# A Minibinder on a Nucleotidyltransferase Domain, One Design at a Time

## The starting design and how it sits

The target is a polymerase beta nucleotidyltransferase domain-containing protein from an unclassified Nitrospirota bacterium; the sequence used may be one domain of it. The binder is a minibinder of 82 residues. Nothing here was tested in the lab: the structures and the effects on binding are all a model's predictions.

Target sequence: MLRTTRRERIKSLAEDFNLDLIILFRMESKGLSCKKNDIDIAVRCNKKECDTHWDRGLVKAMADIFNNSRIALYQINEADPFLLFEIAYDGVPIYEKTQETYAAFQAWALDKFKKAEATLKQAQAMARL

Starting binder sequence: MNIVEELLLRLAQLGIPYLERFIERNLEKIRRDPDDPELQAEVLDAMYKALQRYRRVARGEMRKAIEELMEDVKRVYEKYYA

Folding the sequences together gives this model.
């Protein structure tokens, strides 16, 4: 019996969890954990509700696919604009529901970041006054 | 008050515009399960990452405040989870 490819397993996972985008990326912001070799994965859910219990099942499924228990999962639906930038800058889509899904996300995320950066700089300047 | 909750409230006092949802959701989680050490570690780690992102663009007093909070978040994490 031939093994199911990683690509096919990721597609099935996305369908099971109602995801329209899965992105492999590299987090520039380092956490406090001393654990190494995190695989940073961002996901976008088609539905508005992505609760914590649902996410833990997804992390376990990802860990099985990548043979690595150190999956760091990031929900795009809940991400701040600076996190969106880290995901979109050099992320690699490993699943997208349609051919244009990642490109649309990338453009949207970079726009959100530019606006947020400007707003933060303006807020800092106004605090001095 | 739970120490992680206190740190989240200090993050709110910084007035960073785009972290309101992050703070609100994590306060809710901590208040619902105040004695869950795995949750506490996750929240501290997420706070540290967020503070690092904003430190990169912050200057002056905002940057200093972010760095001071980062130091305290790190200290609490190391006390309970190192």
């Amino acid at each position: 019996m031939l093994r199911t490819t990683r690509r096919e397993r990721i597609k099935s996972l996305a369908e099971d969890f109602n995801l329209d985008l899965i992105i492999l990326f590299r987090m520039e912001s380092k956490g406090l954990s001393c654990k190494k070799n995190d695989i940073d994965i961002a996901v976008r859910c088609n539905k508005k509700e992505c609760d914590t219990h649902w996410d833990r099942g997804l992390v376990k499924a990802m860990a099985d696919i990548f043979n690595n228990s150190r999956i760091a999962l990031y929900q795009i639906n809940e991400a701040d604009p600076f996190l969106l930038f880290e995901i979109a800058y050099d992320g690699v889509p490993i699943y997208e529901k349609t051919q244009e899904t990642y490109a649309a996300f990338q453009a949207w995320a970079l726009d959100k970041f530019k606006k947020a950066e400007a707003t933060l700089k303006q807020a800092q300047a106004m605090a001095r006054l | 008050m739970n120490i992680v909750e206190e740190l989240l409230l200090r993050l709110a006092q910084l007035g960073i515009p785009y972290l309101e949802r992050f703070i609100e959701r994590n306060l809710e989680k901590i208040r619902r399960d105040p004695d869950d050490p795995e949750l506490q570690a996750e929240v501290l780690d997420a706070m540290y990452k967020a503070l690092q992102r904003y430190r990169r663009v912050a200057r002056g007093e905002m940057r200093k405040a972010i760095e001071e909070l980062m130091e305290d978040v790190k200290r609490v994490y190391e006390k309970y989870y190192a």

The binder meets three stretches of the target: the loop from M27 to S33, the segment from E78 to E86, and the helix and loop from K112 to Q124. Binder helix 3 does most of the work. Near its start, D45, Y48, K49 and Q52 lie along the target's first loop. Further on, R53 forms a salt bridge with target D80 and packs against F82, L83 and E86, while Y54 and V57 also touch F82. Around this core, Y18 in a binder loop rests on P81 and A116, R25 on helix 2 pairs with E78, and K74 and Y77 on helix 4 sit against L32.

Each design below is made from the best one so far, called the parent sequence, and is compared with it.

## V57W

This design replaces V57, near the end of binder helix 3, with tryptophan. It is predicted to stabilize the complex, and becomes the new parent sequence. V57 packs on target F82 and makes a backbone hydrogen bond to Q124. W57 gives up that bond but spreads over F82, F85 and F113. Contacts elsewhere are lost too, including the salt bridge between binder R56 and target E86. The likely gain is a large aromatic side chain against a cluster of phenylalanines.

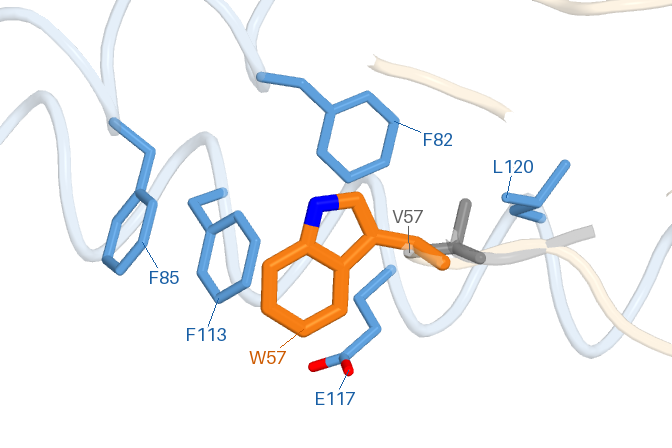
Close-up of V57W with target residues F82, F85 and F113; the old side chain is gray, the new one orange and the target blue. In every panel, a dashed line is a polar contact in that particular model; the text counts only contacts that most of the models share.

## Y54A/R59E

Here Y54 on helix 3 becomes alanine and R59, in the loop that follows, becomes glutamate. The pair scores above the parent sequence and is carried forward. Y54 packs on target D80, F82 and L120, whereas A54 only grazes F82 and L120. Position 59 keeps its backbone hydrogen bond to Q124. Elsewhere, binder I16 now packs on L120 and Y18 on D80 and F82, though R21 and R25 lose their salt bridges with E78. The smaller A54 may leave room for I16 and Y18, but the two mutations are not separated, so neither can claim the gain.

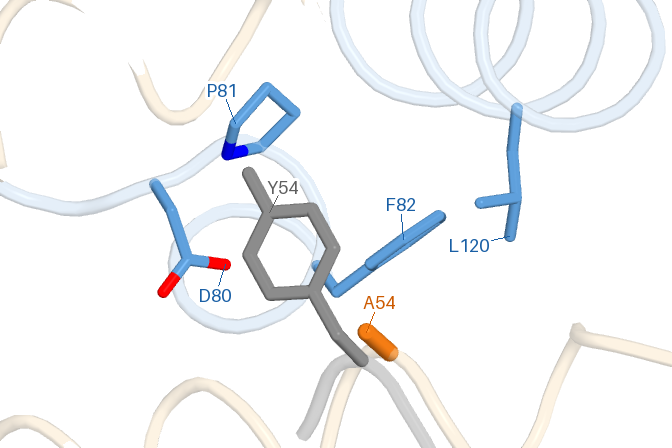
Close-up of Y54A with target residues D80, P81, F82 and L120.

## R53K

This design swaps R53, in the middle of the helix 3 interface, for lysine. It scores far below the parent sequence, which stays in place. R53 hydrogen-bonds to target S29, forms a salt bridge with D80 and packs on D80, F82 and L83. With K53 the model finds no reliable placement, so there are no new contacts to compare. Lysine keeps the positive charge, so charge alone is probably not enough; arginine's larger charged group can bond and pack at once.

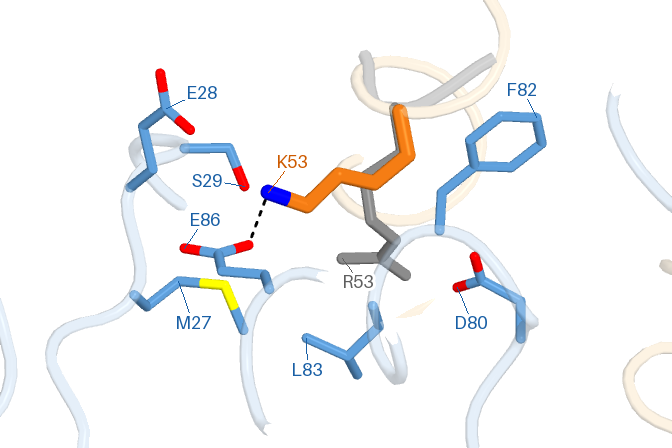
Close-up of R53K with target residues S29, D80, F82 and L83 among those drawn.

## W57I/A58N

W57 becomes isoleucine and its neighbor A58, at the start of the loop, becomes asparagine. Together they are predicted to destabilize the complex strongly, and the parent sequence is kept. W57 packs on target F82 and F113; I57 holds F82, loses F113 and picks up L120. N58 grazes L120 and Q124 just as A58 does. Binder I16 also lets go of L120, and Q52 loses its contacts with S29 and the backbone of G31. Isoleucine probably covers the phenylalanines less well than the larger aromatic ring, but this design cannot show how much N58 contributes.

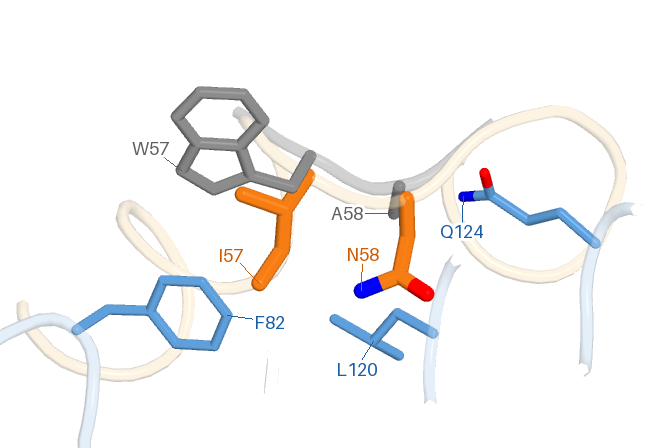
Close-up of W57I/A58N, the old binder laid onto the new pose, with target residues F82, L120 and Q124.

## K49R/R53K

Two neighboring positive residues on helix 3 change: K49 to arginine and R53 to lysine. The design falls far below the parent sequence, which remains the reference. K49 packs on target S29, K30 and G31, and R53 has the contacts with S29, D80, F82 and L83 described above. The model gives no dependable position for either new side chain. Since R53K alone has a similarly large predicted cost, it could account for the drop by itself; what K49R adds is unclear.

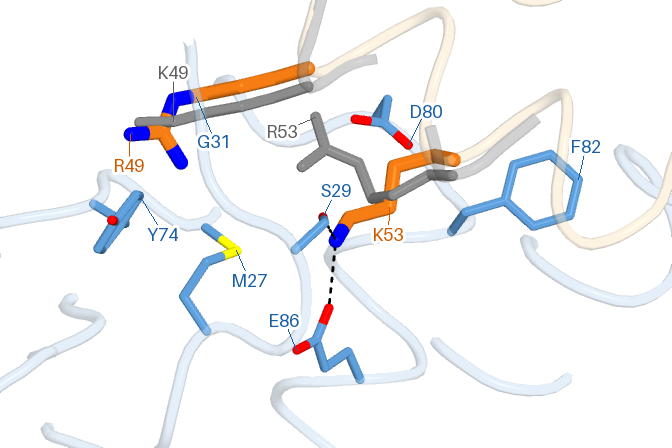
Close-up of K49R/R53K with target residues S29, G31, D80 and F82 among those drawn.

## Y48D/M62S

Y48, facing the target's first loop, becomes aspartate, and M62, early in helix 4, becomes serine. The design scores below the parent sequence, so nothing is carried forward. Y48 packs on target G31 and L32; D48 keeps only L32. M62 packs on A123 and Q124; S62 keeps only Q124. Some contacts appear elsewhere, such as W57 on F85, without making up the difference. Both replacements are smaller and more polar, which plausibly weakens the packing, but the two effects cannot be told apart.

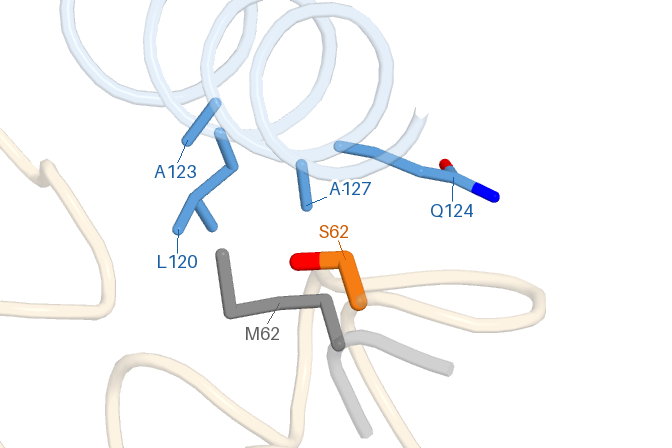
Close-up of M62S with target residues L120, A123, Q124 and A127.

## A58L/E61K

A58 becomes leucine and E61, at the start of helix 4, becomes lysine. This combination is predicted to destabilize the complex, and the parent sequence stands. On contacts alone the result is surprising: A58 only brushes target L120 and Q124, while L58 packs on both. E61 has no steady partner, and K61 merely comes close to A127. Binder R56 even gains a salt bridge with E86, although Q52 loses its bond to the backbone of G31. The contacts do not explain the lower score.

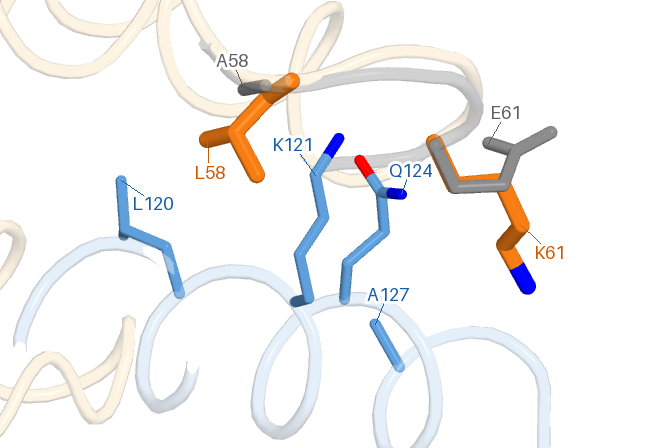
Close-up of A58L/E61K with target residues L120, K121, Q124 and A127.

## Y48F/K49R

Y48 becomes phenylalanine and K49 becomes arginine. The design scores about level with the parent sequence, which is retained. F48 still packs on target L32 but no longer on G31. R49 stays on K30 and G31 and gains a side-chain hydrogen bond to the backbone of S29. Binder Q52 loses its bond to the backbone of G31. Both mutations are conservative, one keeping the aromatic ring and the other the positive charge, which may be why the prediction hardly moves.

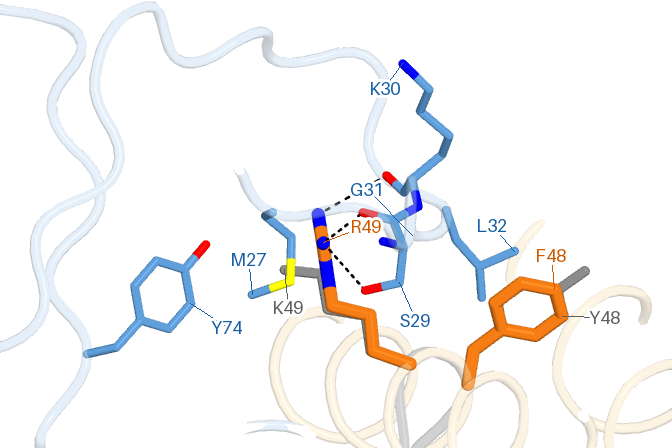
Close-up of Y48F/K49R with target residues S29, K30, G31 and L32 among those drawn.

## L44V/Y77H

L44 on helix 3 becomes valine and Y77 on helix 4 becomes histidine. The prediction is essentially unchanged, and the parent sequence stays. Residue 44 is only loosely near target L32 before and after. Y77 packs on L32, and H77 does the same. Histidine is smaller but still a flat aromatic ring, which may be enough for this contact.

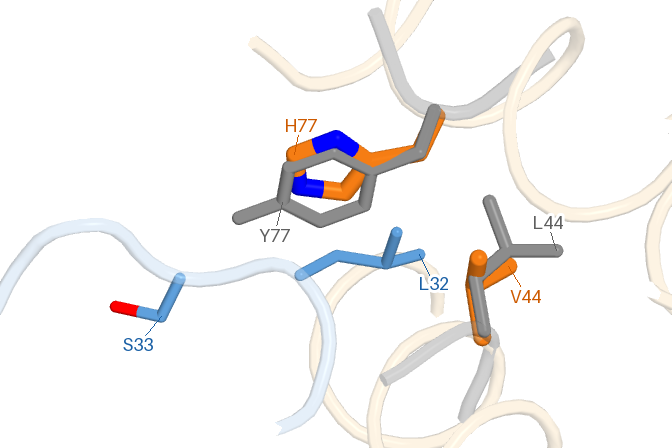
Close-up of L44V/Y77H with target residues L32 and S33.

## W57I

This design makes the isoleucine mutation at W57 alone. It scores below the parent sequence, which is kept. As in the earlier pair, I57 packs on target F82 and L120 but not F113. Binder R56 gains a salt bridge with E86, while Q52 loses its packing on S29. The loss of aromatic surface is again the likely reason. The drop is smaller than for W57I/A58N, which suggests that asparagine at 58 carries a cost of its own.

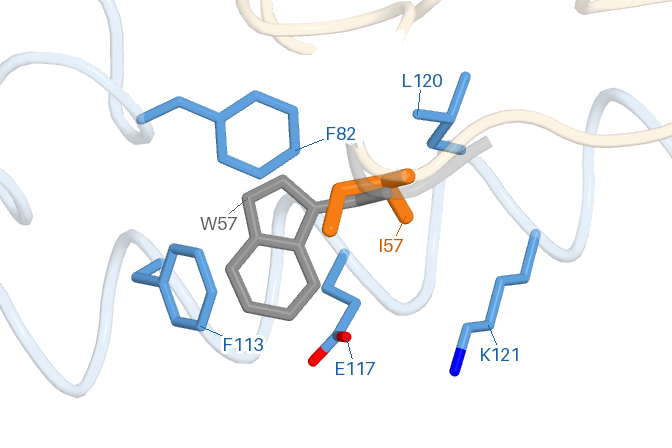
Close-up of W57I with target residues F82, F113 and L120 among those drawn.

## Y77I

Y77 on helix 4 becomes isoleucine. The model predicts a strongly destabilized complex, and the parent sequence remains. Y77 packs on target L32; I77 has no steady contact with the target. The change is felt on helix 3 as well, where D45 loses its bond to the backbone of L32 and R53 its bond to S29. Isoleucine is greasy but has no ring, so the position seems to need an aromatic face, as H77 still offers.

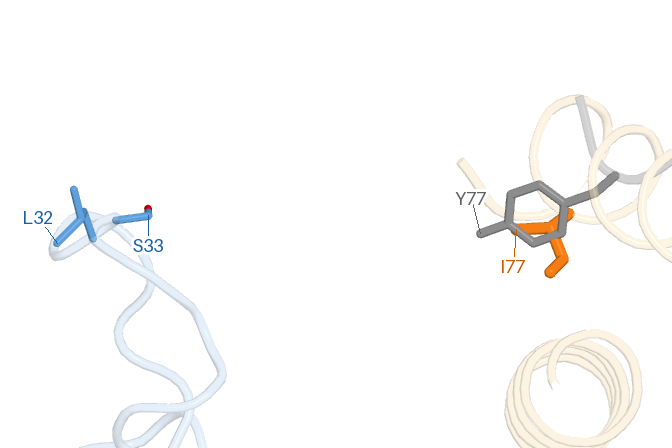
Close-up of Y77I with target residues L32 and S33.

## M62E

M62 on helix 4 becomes glutamate. The design scores far below the parent sequence, so M62 stays. M62 packs on target A123 and Q124, while E62 only skims L120 and Q124. Binder I16 loses L120, and small gains by D45, Q52 and E59 do not compensate. A negative charge that finds no partner here is a plausible cause.

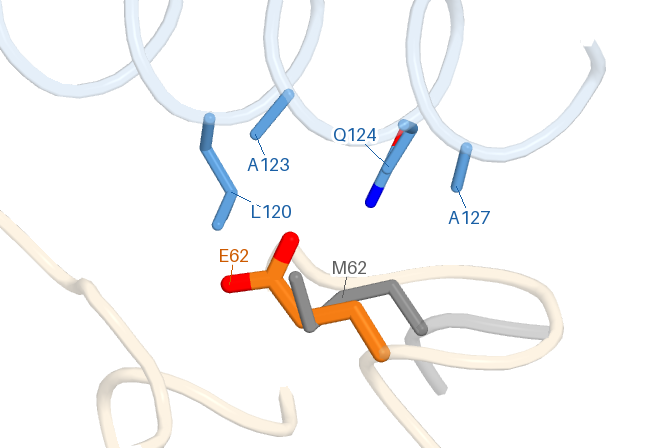
Close-up of M62E with target residues L120, A123, Q124 and A127.

## R53M

R53 becomes methionine. This is predicted to destabilize the complex by a wide margin, and the parent sequence holds. The bond to target S29 and the salt bridge with D80 both depend on the arginine, and M53 has no trustworthy placement in the model. Methionine is long and flexible but uncharged, so it cannot pair with D80.

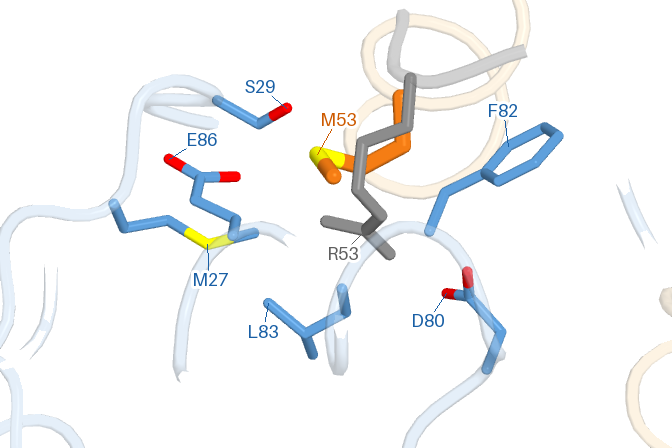
Close-up of R53M with target residues S29, D80, F82 and L83 among those drawn.

## A50I/M62N

A50, on helix 3, becomes isoleucine, and M62 becomes asparagine. The design is predicted to stabilize the complex and becomes the parent sequence. A50 barely reaches target D80, whereas I50 packs on it. M62 packs on A123 and Q124; N62 instead forms side-chain hydrogen bonds to the backbone of T119, L120 and Q122, bonds to Q124 and packs on L120. Binder W57 also adds F85 and E117. An uncharged side chain that can hydrogen-bond seems to suit this stretch of exposed backbone, though the credit cannot be divided between the two mutations.

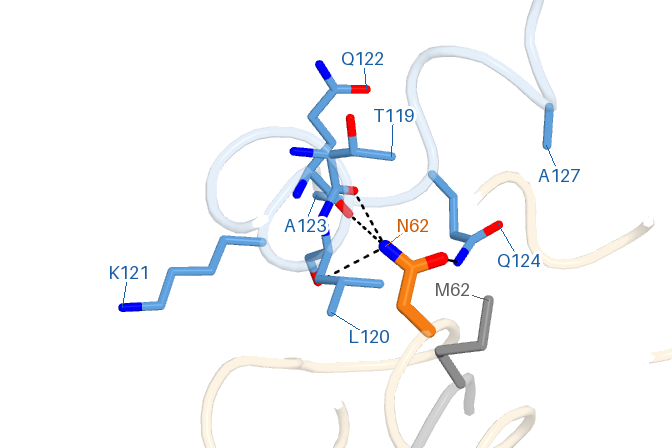
Close-up of M62N with target residues T119, L120, Q122 and Q124 among those drawn.

## R53A/E61G

R53 becomes alanine and E61 becomes glycine. The result lies far below the parent sequence, which is unchanged. R53 bonds to target S29, bridges to D80 and packs on F82 and L83; E61 packs on Q124. Neither replacement is placed with confidence. Alanine has neither the charge nor the length of arginine, which probably matters most given the other losses at position 53, but the part played by E61G is untested.

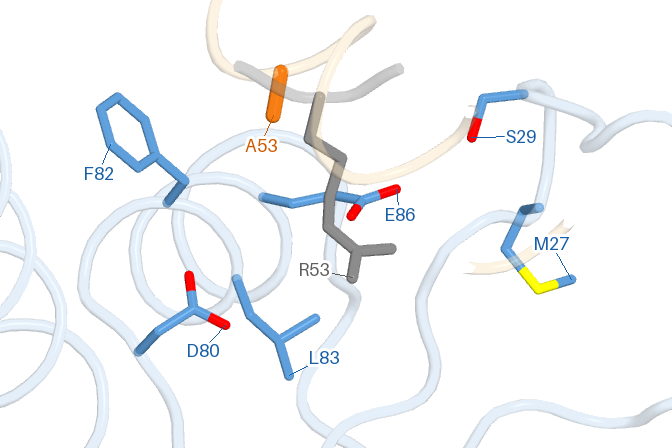
Close-up of R53A with target residues S29, D80, F82 and L83 among those drawn.

## G15S

G15, in the loop before helix 2, becomes serine. It scores about the same as the parent sequence, and is not carried forward. G15 lies close to target T119 without really packing, and S15 is much the same, now also near L120. Binder Q52 loses its packing on S29. Serine is small, so a modest effect is unsurprising.

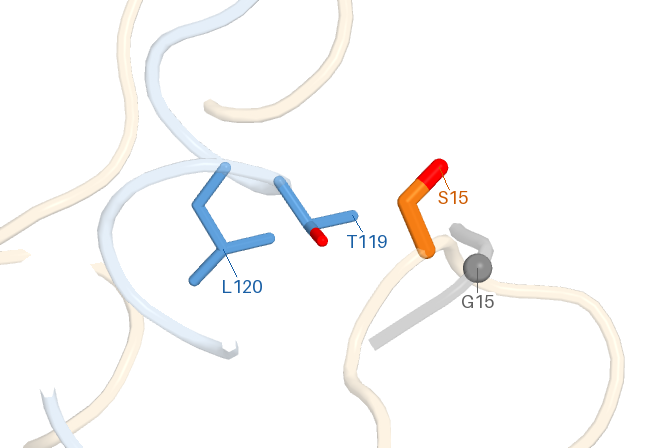
Close-up of G15S with target residues T119 and L120.

## I50E/K74L

I50 becomes glutamate and K74, on helix 4, becomes leucine. The pair is predicted to destabilize the complex strongly, leaving the parent sequence as it was. I50 packs on target D80, and K74 on L32; neither new side chain has a reliable position. Glutamate beside D80 would set two negative charges near each other, a likely problem, but K74L changes at the same time.

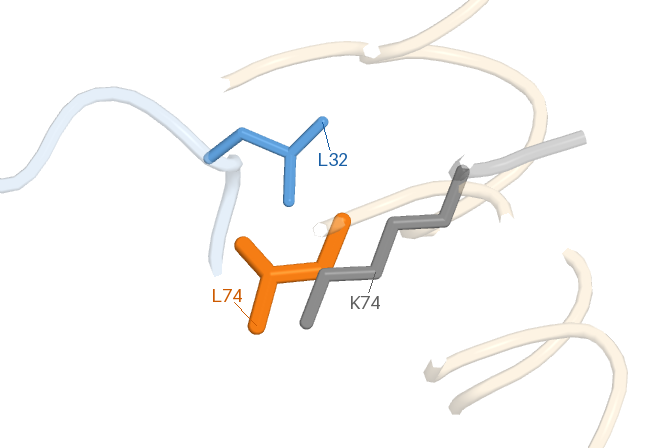
Close-up of K74L with target residue L32.

## A58S/K74V

A58 becomes serine and K74 becomes valine. The score is close to that of the parent sequence, which stays. S58 still packs on target L120, while V74 touches L32 only lightly. Binder Q52, A54 and E59 each lose a contact, yet the prediction barely shifts. Serine is nearly as small as alanine, and K74 may contribute little, unless the two effects cancel.

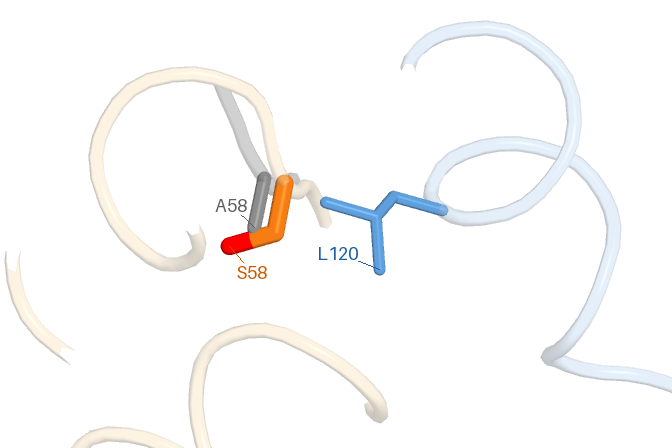
Close-up of A58S with target residue L120.

## The best design

The best design overall is A50I/M62N, built on V57W and Y54A/R59E. It is predicted to bind far better than the starting design.

Best binder sequence: MNIVEELLLRLAQLGIPYLERFIERNLEKIRRDPDDPELQAEVLDAMYKILQRARRWAEGENRKAIEELMEDVKRVYEKYYA

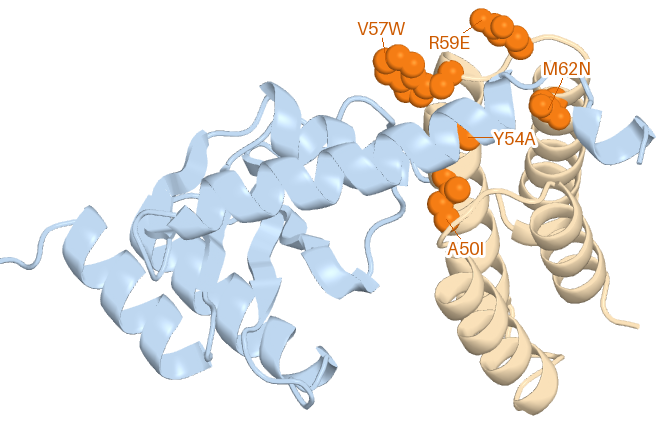
The whole complex, target pale blue and binder pale orange, with the side chains that differ from the start as orange spheres.

## What this target wants from a binder

The predictions favor a binder built around arginine at position 53. Lysine, methionine and alanine all score far lower there, the last with E61G alongside. Its partners are target S29, D80, F82 and L83, and neither positive charge nor length alone replaces it.

Next comes a large aromatic at 57, over target F82, F85 and F113. Tryptophan scores above both valine and isoleucine.

At 62, the target's exposed backbone from T119 to Q122 seems to favor asparagine, though its gain came together with A50I. Glutamate is strongly disfavored, and serine did poorly alongside Y48D.

Against target L32, position 77 favors an aromatic ring: tyrosine and histidine look equivalent, isoleucine much worse. Position 48 also tolerates phenylalanine, while aspartate is suspect.

Near D80, a greasy residue at 50 looks better than a negative one, although both were tried only in pairs. Position 58 is best kept small: alanine and serine do similarly, while asparagine seems costly and leucine scored lower in a pair. Alanine at 54 and glutamate at 59 work together, but their separate effects are unknown.

Positions 15, 44, 49 and 74 appear more forgiving, at least for the mild changes G15S, L44V, K49R and K74V. Binder D45 and Q52 bond to the backbone of the target's first loop but were never mutated, so their importance remains open.

The broader lesson is that counting contacts is not enough: A58L added packing and still scored lower with E61K, while Y54A gave up packing in a pair that scored higher.